Mutations of a minibinder against an Acetobacteraceae phosphatase-like domain

This site posed a problem of mixed chemistry: a binder had to cover nonpolar side chains on a strand and a helix while accommodating the amides, backbone groups and charged loops beside them. The target was the beta-lactamase hydrolase-like protein phosphatase-like domain-containing protein from Acetobacteraceae, possibly represented here by a single domain. All structures were model-generated, and the effects on binding were predicted from them rather than measured.

Target sequence: MQLYALSPDFTAASQITPDDLPTIVSQGFRSIICMRPDAEEYGQPTAESLKDAAVAAGLQFAFLPVVPGHITEHEVTQMRRALKEMNGPILGYCRSGNRVGQLWTLAQQG

Starting binder sequence: SRIIEEEYLIVLQIQDKVDTQETEIENILYPAENPGVGLPDGRGVRITREEFERLERIRRILRRILRILERIRNILRRILLALR

Modelled complex:
């Protein structure tokens, strides 16, 4: 996984796996947001499988899927809600982290 | 910082578009390297040698552009981190 810190409380990431969770916990993250729709790529872990593993590791987990090129005010509003409600530091992931960076930046502008 | 946030968004959006184009070309040139297809496309009826060479040149240019965009994105990201 590749990590792109955006603030002390939020980091964008590429696709993660269950094997990444110990490292994510050890780095102090308390929450994960999955922004990748299921079945975008062959061999992609499902959001549910990562949720189960994350919760077992003591992390909060949210599913906020974002289709590439398709960020609307709905997604921005949901992101603002998640950022308010979830325990930081938060890790958001998609395929490369770019959608996460876009959505997080848009959420800061409101 | 609003201007820098807008520039960061633009770079990310351009990076996504260029990455998509590069990936589409790579799938045409090297379909066996993208799992899920499963079949070699080494038969000569898919594309001509001239088309292959042209697409490879375009792909190399797109890869150079992606490296430049990554550097610009990281600079903008670091500026935004410093301002927060």
């Amino acid at each position: 996984m590749q990590l792109y810190a955006l603030s002390p409380d939020f980091t964008a990431a590429s696709q993660i796996t269950p094997d990444d969770l110990p490292t994510i916990v050890s780095q102090g993250f308390r929450s994960i947001i999955c922004m990748r729709p299921d079945a975008e790529e062959y061999g992609q872990p499902t959001a549910e499988s990562l949720k189960d593993a994350a919760v077992a590791a003591g992390l909060q987990f949210a599913f906020l899927p974002v289709v590439p090129g398709h960020i609307t005010e709905h997604e921005v509003t949901q992101m603002r809600r998640a950022l308010k409600e979830m325990n930081g530091p938060i890790l958001g992931y998609c395929r490369s982290g770019n959608r996460v960076g876009q959505l997080w930046t848009l959420a800061q502008q409101g | 910082s609003r201007i820098i946030e807008e520039e960061y968004l633009i770079v990310l959006q351009i990076q996504d578009k260029v990455d998509t184009q590069e990936t589409e070309i790579e799938n045409i040139l090297y379909p066996a390297e993208n799992p899920g297809v499963g079949l070699p496309d080494g038969r000569g009826v898919r594309i001509t040698r001239e088309e292959f060479e042209r697409l490879e040149r375009i792909r190399r240019i797109l890869r150079r552009i992606l490296r430049i965009l990554e550097r610009i994105r990281n600079i903008l990201r670091r500026i935004l981190l410093a301002l927060r």

The 84-residue minibinder lay against the site with two helices, the first mainly facing the target helix around Gln102 and the second facing the target strand from Tyr4 to Ser7. Each variant was built on the best design so far and compared with it. All mutations were in the binder.

(1) Leu81 to Phe was combined with Arg84 to Asp. The leucine had rested on target Ala5, Leu6 and Ser7, and the terminal arginine on target Trp104. The variant underperformed in silico and could not be placed reliably. A rigid ring may have fitted the strand poorly, although the charge reversal could also have contributed.

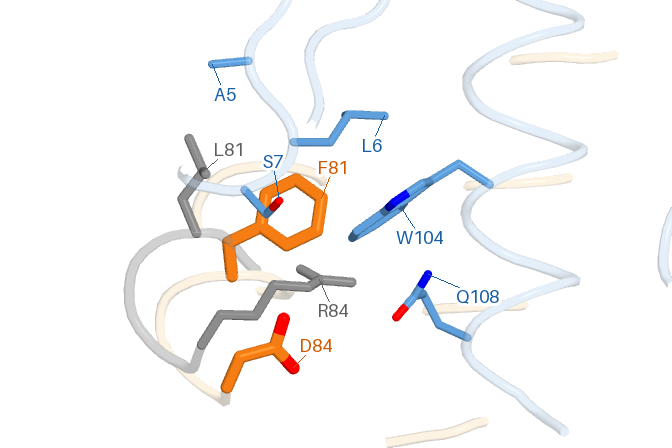
Binder Leu81 to Phe and Arg84 to Asp, with old side chains in gray, new ones in orange, and target Ala5, Leu6, Ser7, Trp104 and Gln108 in blue. Each close-up shows one of several predicted models, with close polar atoms joined by dashes; the text follows the consensus of the predictions, so the two can differ.

(2) Leu12 to Val and Leu81 to Met altered both helices. Leu12 had lain against target Asn98, Gly101 and Gln102, and Leu81 against the strand. The modelled interface deteriorated sharply, leaving no dependable arrangement. Valine is shorter than leucine and less suited to helices, which may explain part of the loss.

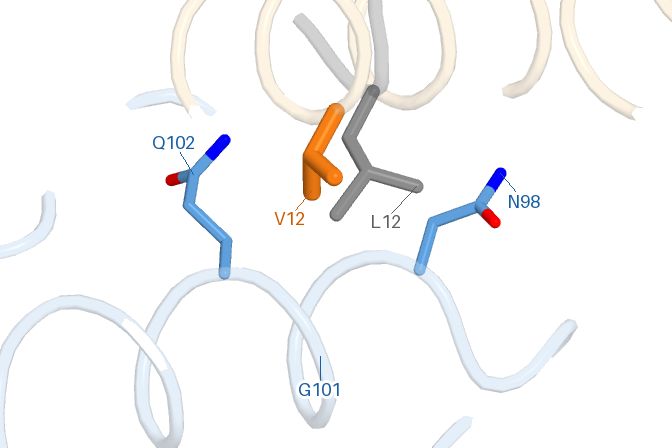
Binder Leu12 to Val beside target Asn98, Gly101 and Gln102.

(3) Tyr8 to Met and Arg77 to Met replaced residues that both touched target Leu6. Arg77 had also contacted target Tyr4 and hydrogen-bonded to the Ala5 backbone. The pair was predicted to be strongly deleterious, and its contacts were uncertain. Methionine's side chain cannot donate that hydrogen bond, one plausible cost.

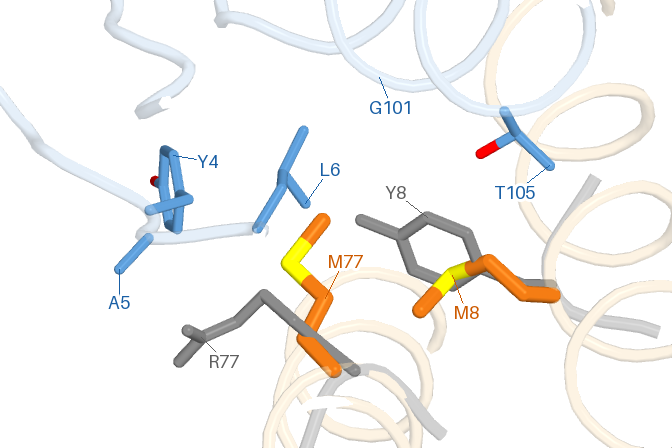
Binder Arg77 to Met and Tyr8 to Met with target Tyr4, Ala5, Leu6, Gly101 and Thr105.

(4) Asp16 to Ser accompanied Arg77 to Val. The original residues had hydrogen-bonded to target Gln102 and the Ala5 backbone, respectively. This variant greatly underperformed in silico, with no trustworthy placement. Both shorter side chains may have fallen out of reach of those partners.

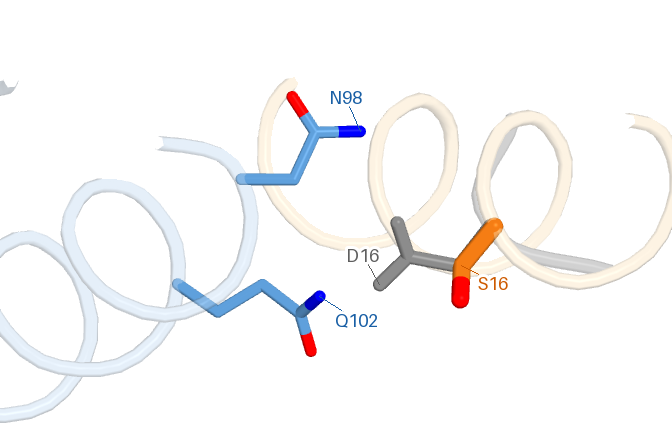
Binder Asp16 to Ser, overlaid on the earlier design's pose, near target Asn98 and Gln102.

(5) Tyr8 to Phe and Arg84 to Gln changed the residues lying on target Leu6 and Trp104, respectively. The combination was predicted to be deleterious. Without a reliable complex, the loss of the tyrosine hydroxyl and the loss of the terminal arginine's charge remained equally possible causes.

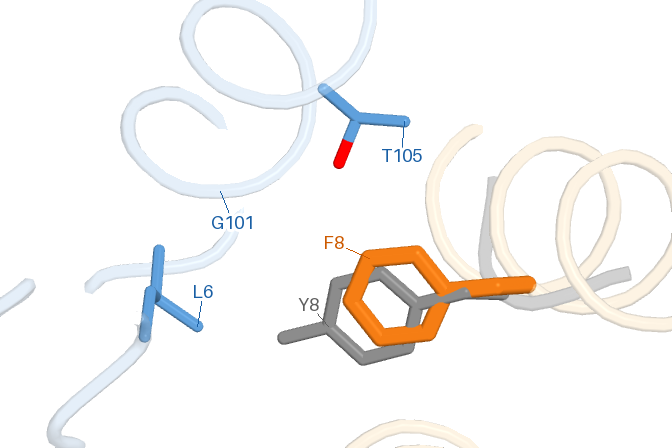
Binder Tyr8 to Phe among target Leu6, Gly101 and Thr105.

(6) Arg2 to Leu was paired with Arg84 to Gln, at opposite ends of the chain. The arginines had touched target Gln109 and Trp104, respectively. The modelled interface improved, and both mutations were carried forward. Leu2 made no persistent contact, whereas Gln84 settled against target Ser7 and Pro8, and binder Glu5 gained contact with target Gln108. A neutral amide may have suited the end of the strand, but Gln84 had also appeared in variant 5, so the accompanying mutation evidently mattered.

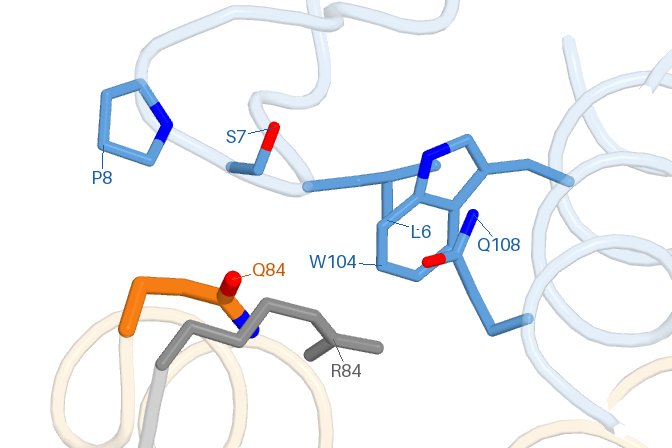
Binder Arg84 to Gln with target Leu6, Ser7, Pro8, Trp104 and Gln108.

(7) Glu5 to Lys reversed a charge beside target Gln108, while Leu12 to Ala trimmed the side chain covering target Asn98, Gly101 and Gln102. The variant fell far short of the best design so far in silico, and its position was unresolved. Alanine may have left that patch underfilled, though its effect was not isolated.

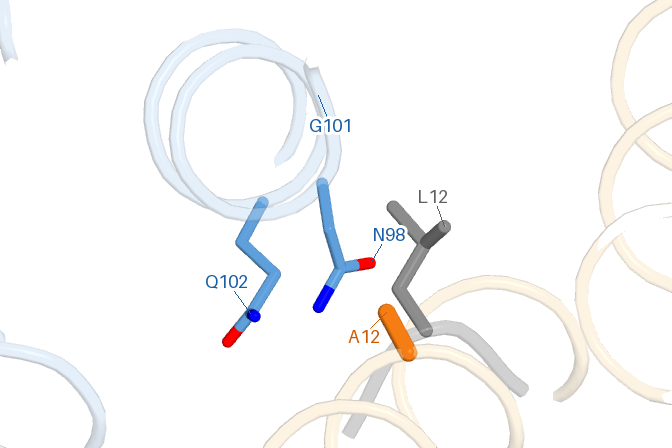
Binder Leu12 to Ala facing target Asn98, Gly101 and Gln102.

(8) Ser1 to Phe came with Leu12 to Arg. Ser1 had touched target Gln109, and Leu12 had supplemented its packing with a backbone hydrogen bond to target Asn98. The prediction was strongly deleterious, with no credible binding geometry. A long, charged side chain was perhaps difficult to accommodate so close to the target helix.

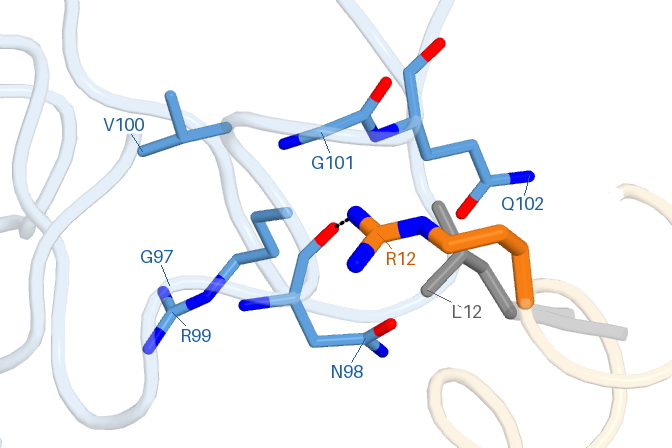
Binder Leu12 to Arg against the target stretch from Gly97 to Gln102.

(9) Glu6 to Asn and Leu12 to Ile were introduced together. Glu6 had only grazed target Gln109, whereas Leu12 sat on the patch around target Gly101. The modelled interface deteriorated markedly, and new contacts could not be assigned. Isoleucine matches leucine in size but branches nearer the backbone, so shape may have mattered more than hydrophobicity.

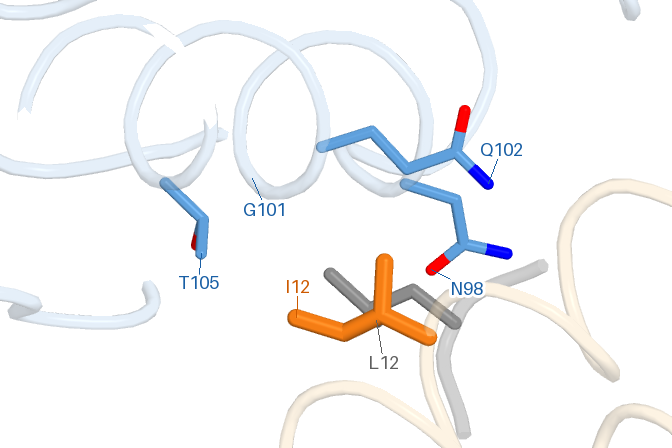
Binder Leu12 to Ile near target Asn98, Gly101, Gln102 and Thr105.

(10) Leu9 to Met was combined with Gln84 to Arg, restoring the original terminal residue. Leu9 had nestled among target Gln102, Thr105 and Leu106, and Gln84 against target Ser7 and Pro8. The variant underperformed severely in silico and lacked a well-defined orientation. Flexible methionine may have packed less snugly, or the glutamine contacts may have been lost.

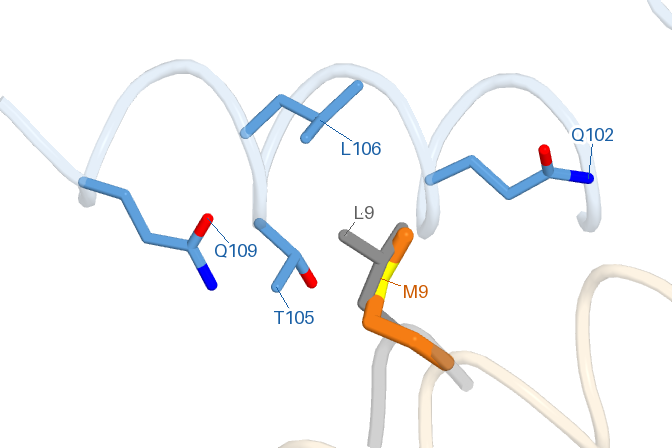
Binder Leu9 to Met with target Gln102, Thr105, Leu106 and Gln109.

(11) Ser1 to Asn and Phe52 to Tyr altered a residue touching target Gln109 and a second-helix residue without any lasting target contact. Together they were predicted to be highly deleterious, and the binder could not be located with confidence. The contacts did not explain this result.

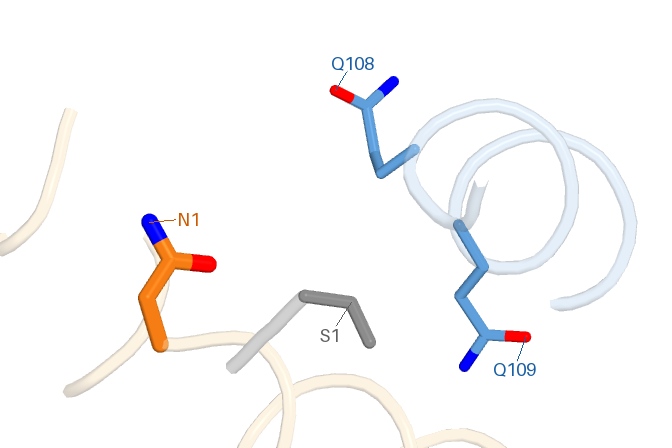
Binder Ser1 to Asn, superposed on the earlier design's pose, beside target Gln108 and Gln109.

(12) Arg77 to His and Gln84 to Ala both lay along the target strand, where Arg77 had engaged Tyr4, Leu6 and the Ala5 backbone, and Gln84 had met Ser7 and the adjoining Pro8. A large deterioration of the modelled interface followed, leaving the geometry uncertain. Histidine may have lacked the reach to combine packing with backbone hydrogen bonding.

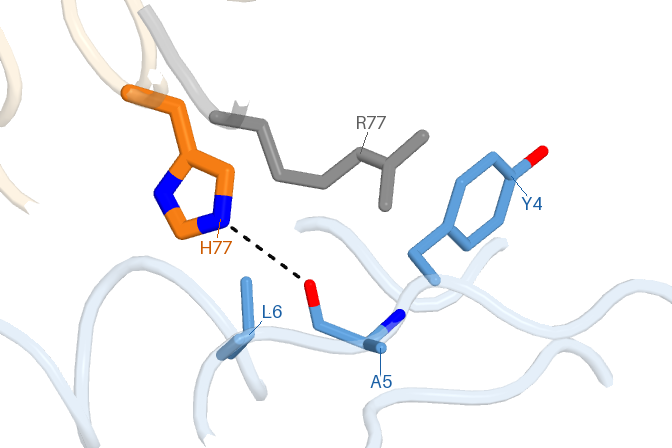
Binder Arg77 to His opposite target Tyr4, Ala5 and Leu6.

(13) Tyr8 to Asn and Leu81 to Val shortened side chains that converged on target Leu6, with Leu81 also covering target Ala5 and Ser7. In silico, the variant underperformed by a wide margin and adopted no convincing position. Reduced burial of the nonpolar strand surface was a plausible cause.

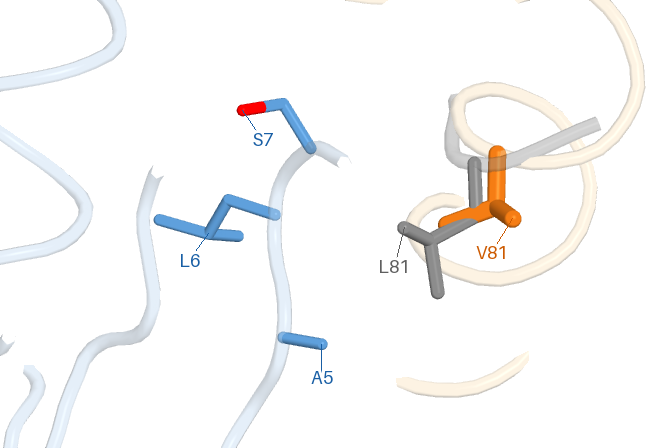
Binder Leu81 to Val, laid onto the earlier design's pose, with target Ala5, Leu6 and Ser7.

(14) Glu5 to Arg accompanied Arg77 to Trp. Glu5 had contacted target Gln108, while Arg77 had spanned target Tyr4 and Leu6 and bonded to the Ala5 backbone. These mutations were predicted to be strongly deleterious, and no reliable complex emerged. The rigid indole may have been unable to reproduce arginine's extended fit.

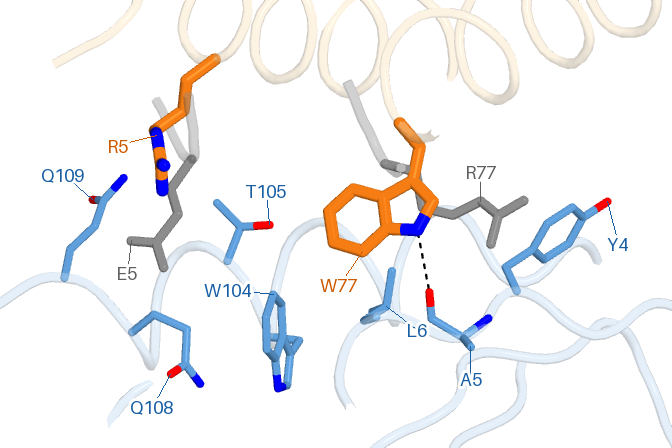
Binder Arg77 to Trp and Glu5 to Arg with target Tyr4, Ala5, Leu6, Thr105 and Gln108.

(15) Leu12 to Asn was paired with Pro31 to Ala. Leu12 had covered target Asn98, Gly101 and Gln102, with a backbone hydrogen bond to Asn98; Pro31 had no stable target partner. The variant greatly outperformed the best design so far in silico, and both mutations were retained. Asn12 hydrogen-bonded to target Asn98 and stayed against Gly101. Binder Tyr8 gained contact with target Gly101, as did binder Gln15 and Asp16 with Asn98, while binder Glu5, Leu9 and Gln84 lost packing against target Gln108, Thr105 and Pro8, respectively. Unlike Val, Ala, Arg or Ile, asparagine branches where leucine does, so it may have preserved the fit while adding polarity. Removing proline could also have steadied the first helix, and the two effects were not separated.

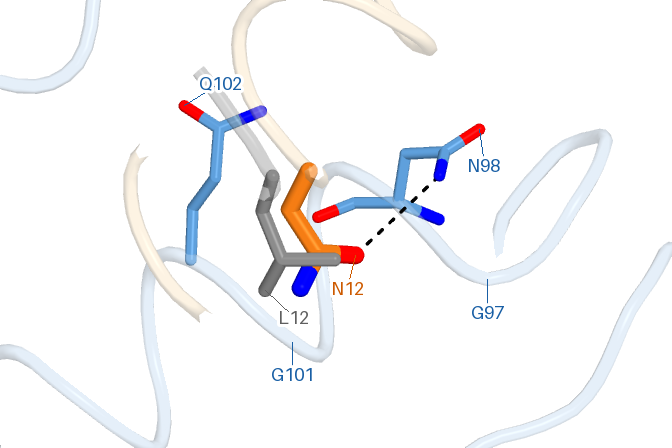
Binder Leu12 to Asn beside target Gly97, Asn98, Gly101 and Gln102.

(16) Glu5 to Arg was combined with Gln15 to Gly. Glu5 by then only brushed target Thr105 and Gln109, whereas Gln15 lay against target Asn98 and hydrogen-bonded to it. The pair was predicted to be beneficial and was kept. Arg5 made glancing contact with target Thr105 and Gln108, and Gly15 scarcely reached Asn98. Binder Asp16 exchanged its Asn98 contact for a hydrogen bond to the backbone of target Gly69. Removing the glutamine side chain may have allowed this adjustment, although neither mutation was tested alone.

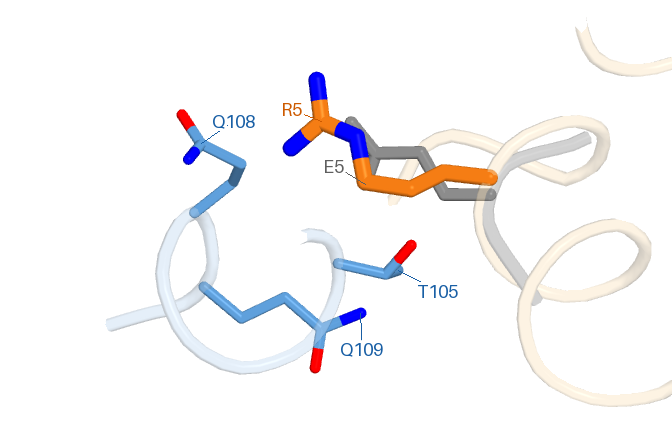
Binder Glu5 to Arg near target Thr105, Gln108 and Gln109.

Variant 16 was the best design overall, far outperforming the start in silico with a confidently modelled interface. It carried Arg2 to Leu, Glu5 to Arg, Leu12 to Asn, Gln15 to Gly, Pro31 to Ala and Arg84 to Gln.

Final binder sequence: SLIIREEYLIVNQIGDKVDTQETEIENILYAAENPGVGLPDGRGVRITREEFERLERIRRILRRILRILERIRNILRRILLALQ

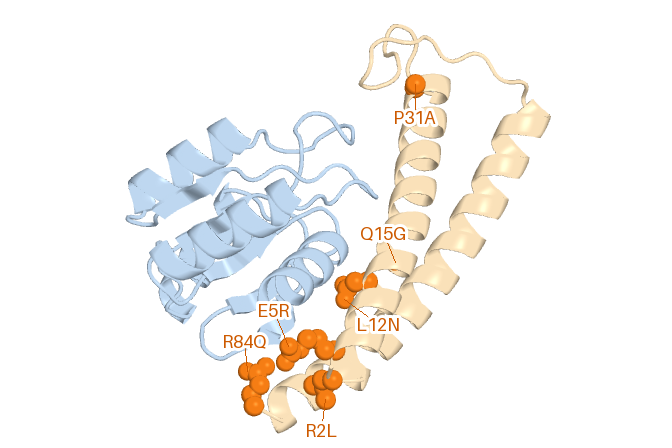
The final complex, with the target in pale blue, the binder in pale orange and side chains differing from the start as orange spheres.

Because all mutations came in pairs, preferences at single positions remained inferences. Along the target strand, the predictions favored aromatic Tyr8 and aliphatic Leu81 on the binder to cover target Leu6, and the long donor Arg77 to reach the target Ala5 backbone. Binder Gln84 added a hydrogen bond to the Leu6 backbone, while binder Glu70 and Arg73 bonded to target Tyr4. Against the target helix, they favored binder Leu9 for packing and a compact amide at position 12. In the final model, Asn12 lay against target Asn98 and Gly101, with a backbone hydrogen bond to Gln102 in place of its earlier bond to Asn98.

The target's basic residues were met by acids: binder Asp16 formed a salt bridge with target Arg99, and binder Asp19 and Glu22, neither of which was varied, paired with target Arg95. The predictions disfavored combinations that replaced binder Tyr8, Leu9, Asp16, Arg77 or Leu81, even with similar residues, or that put a very small, beta-branched or long charged side chain at position 12.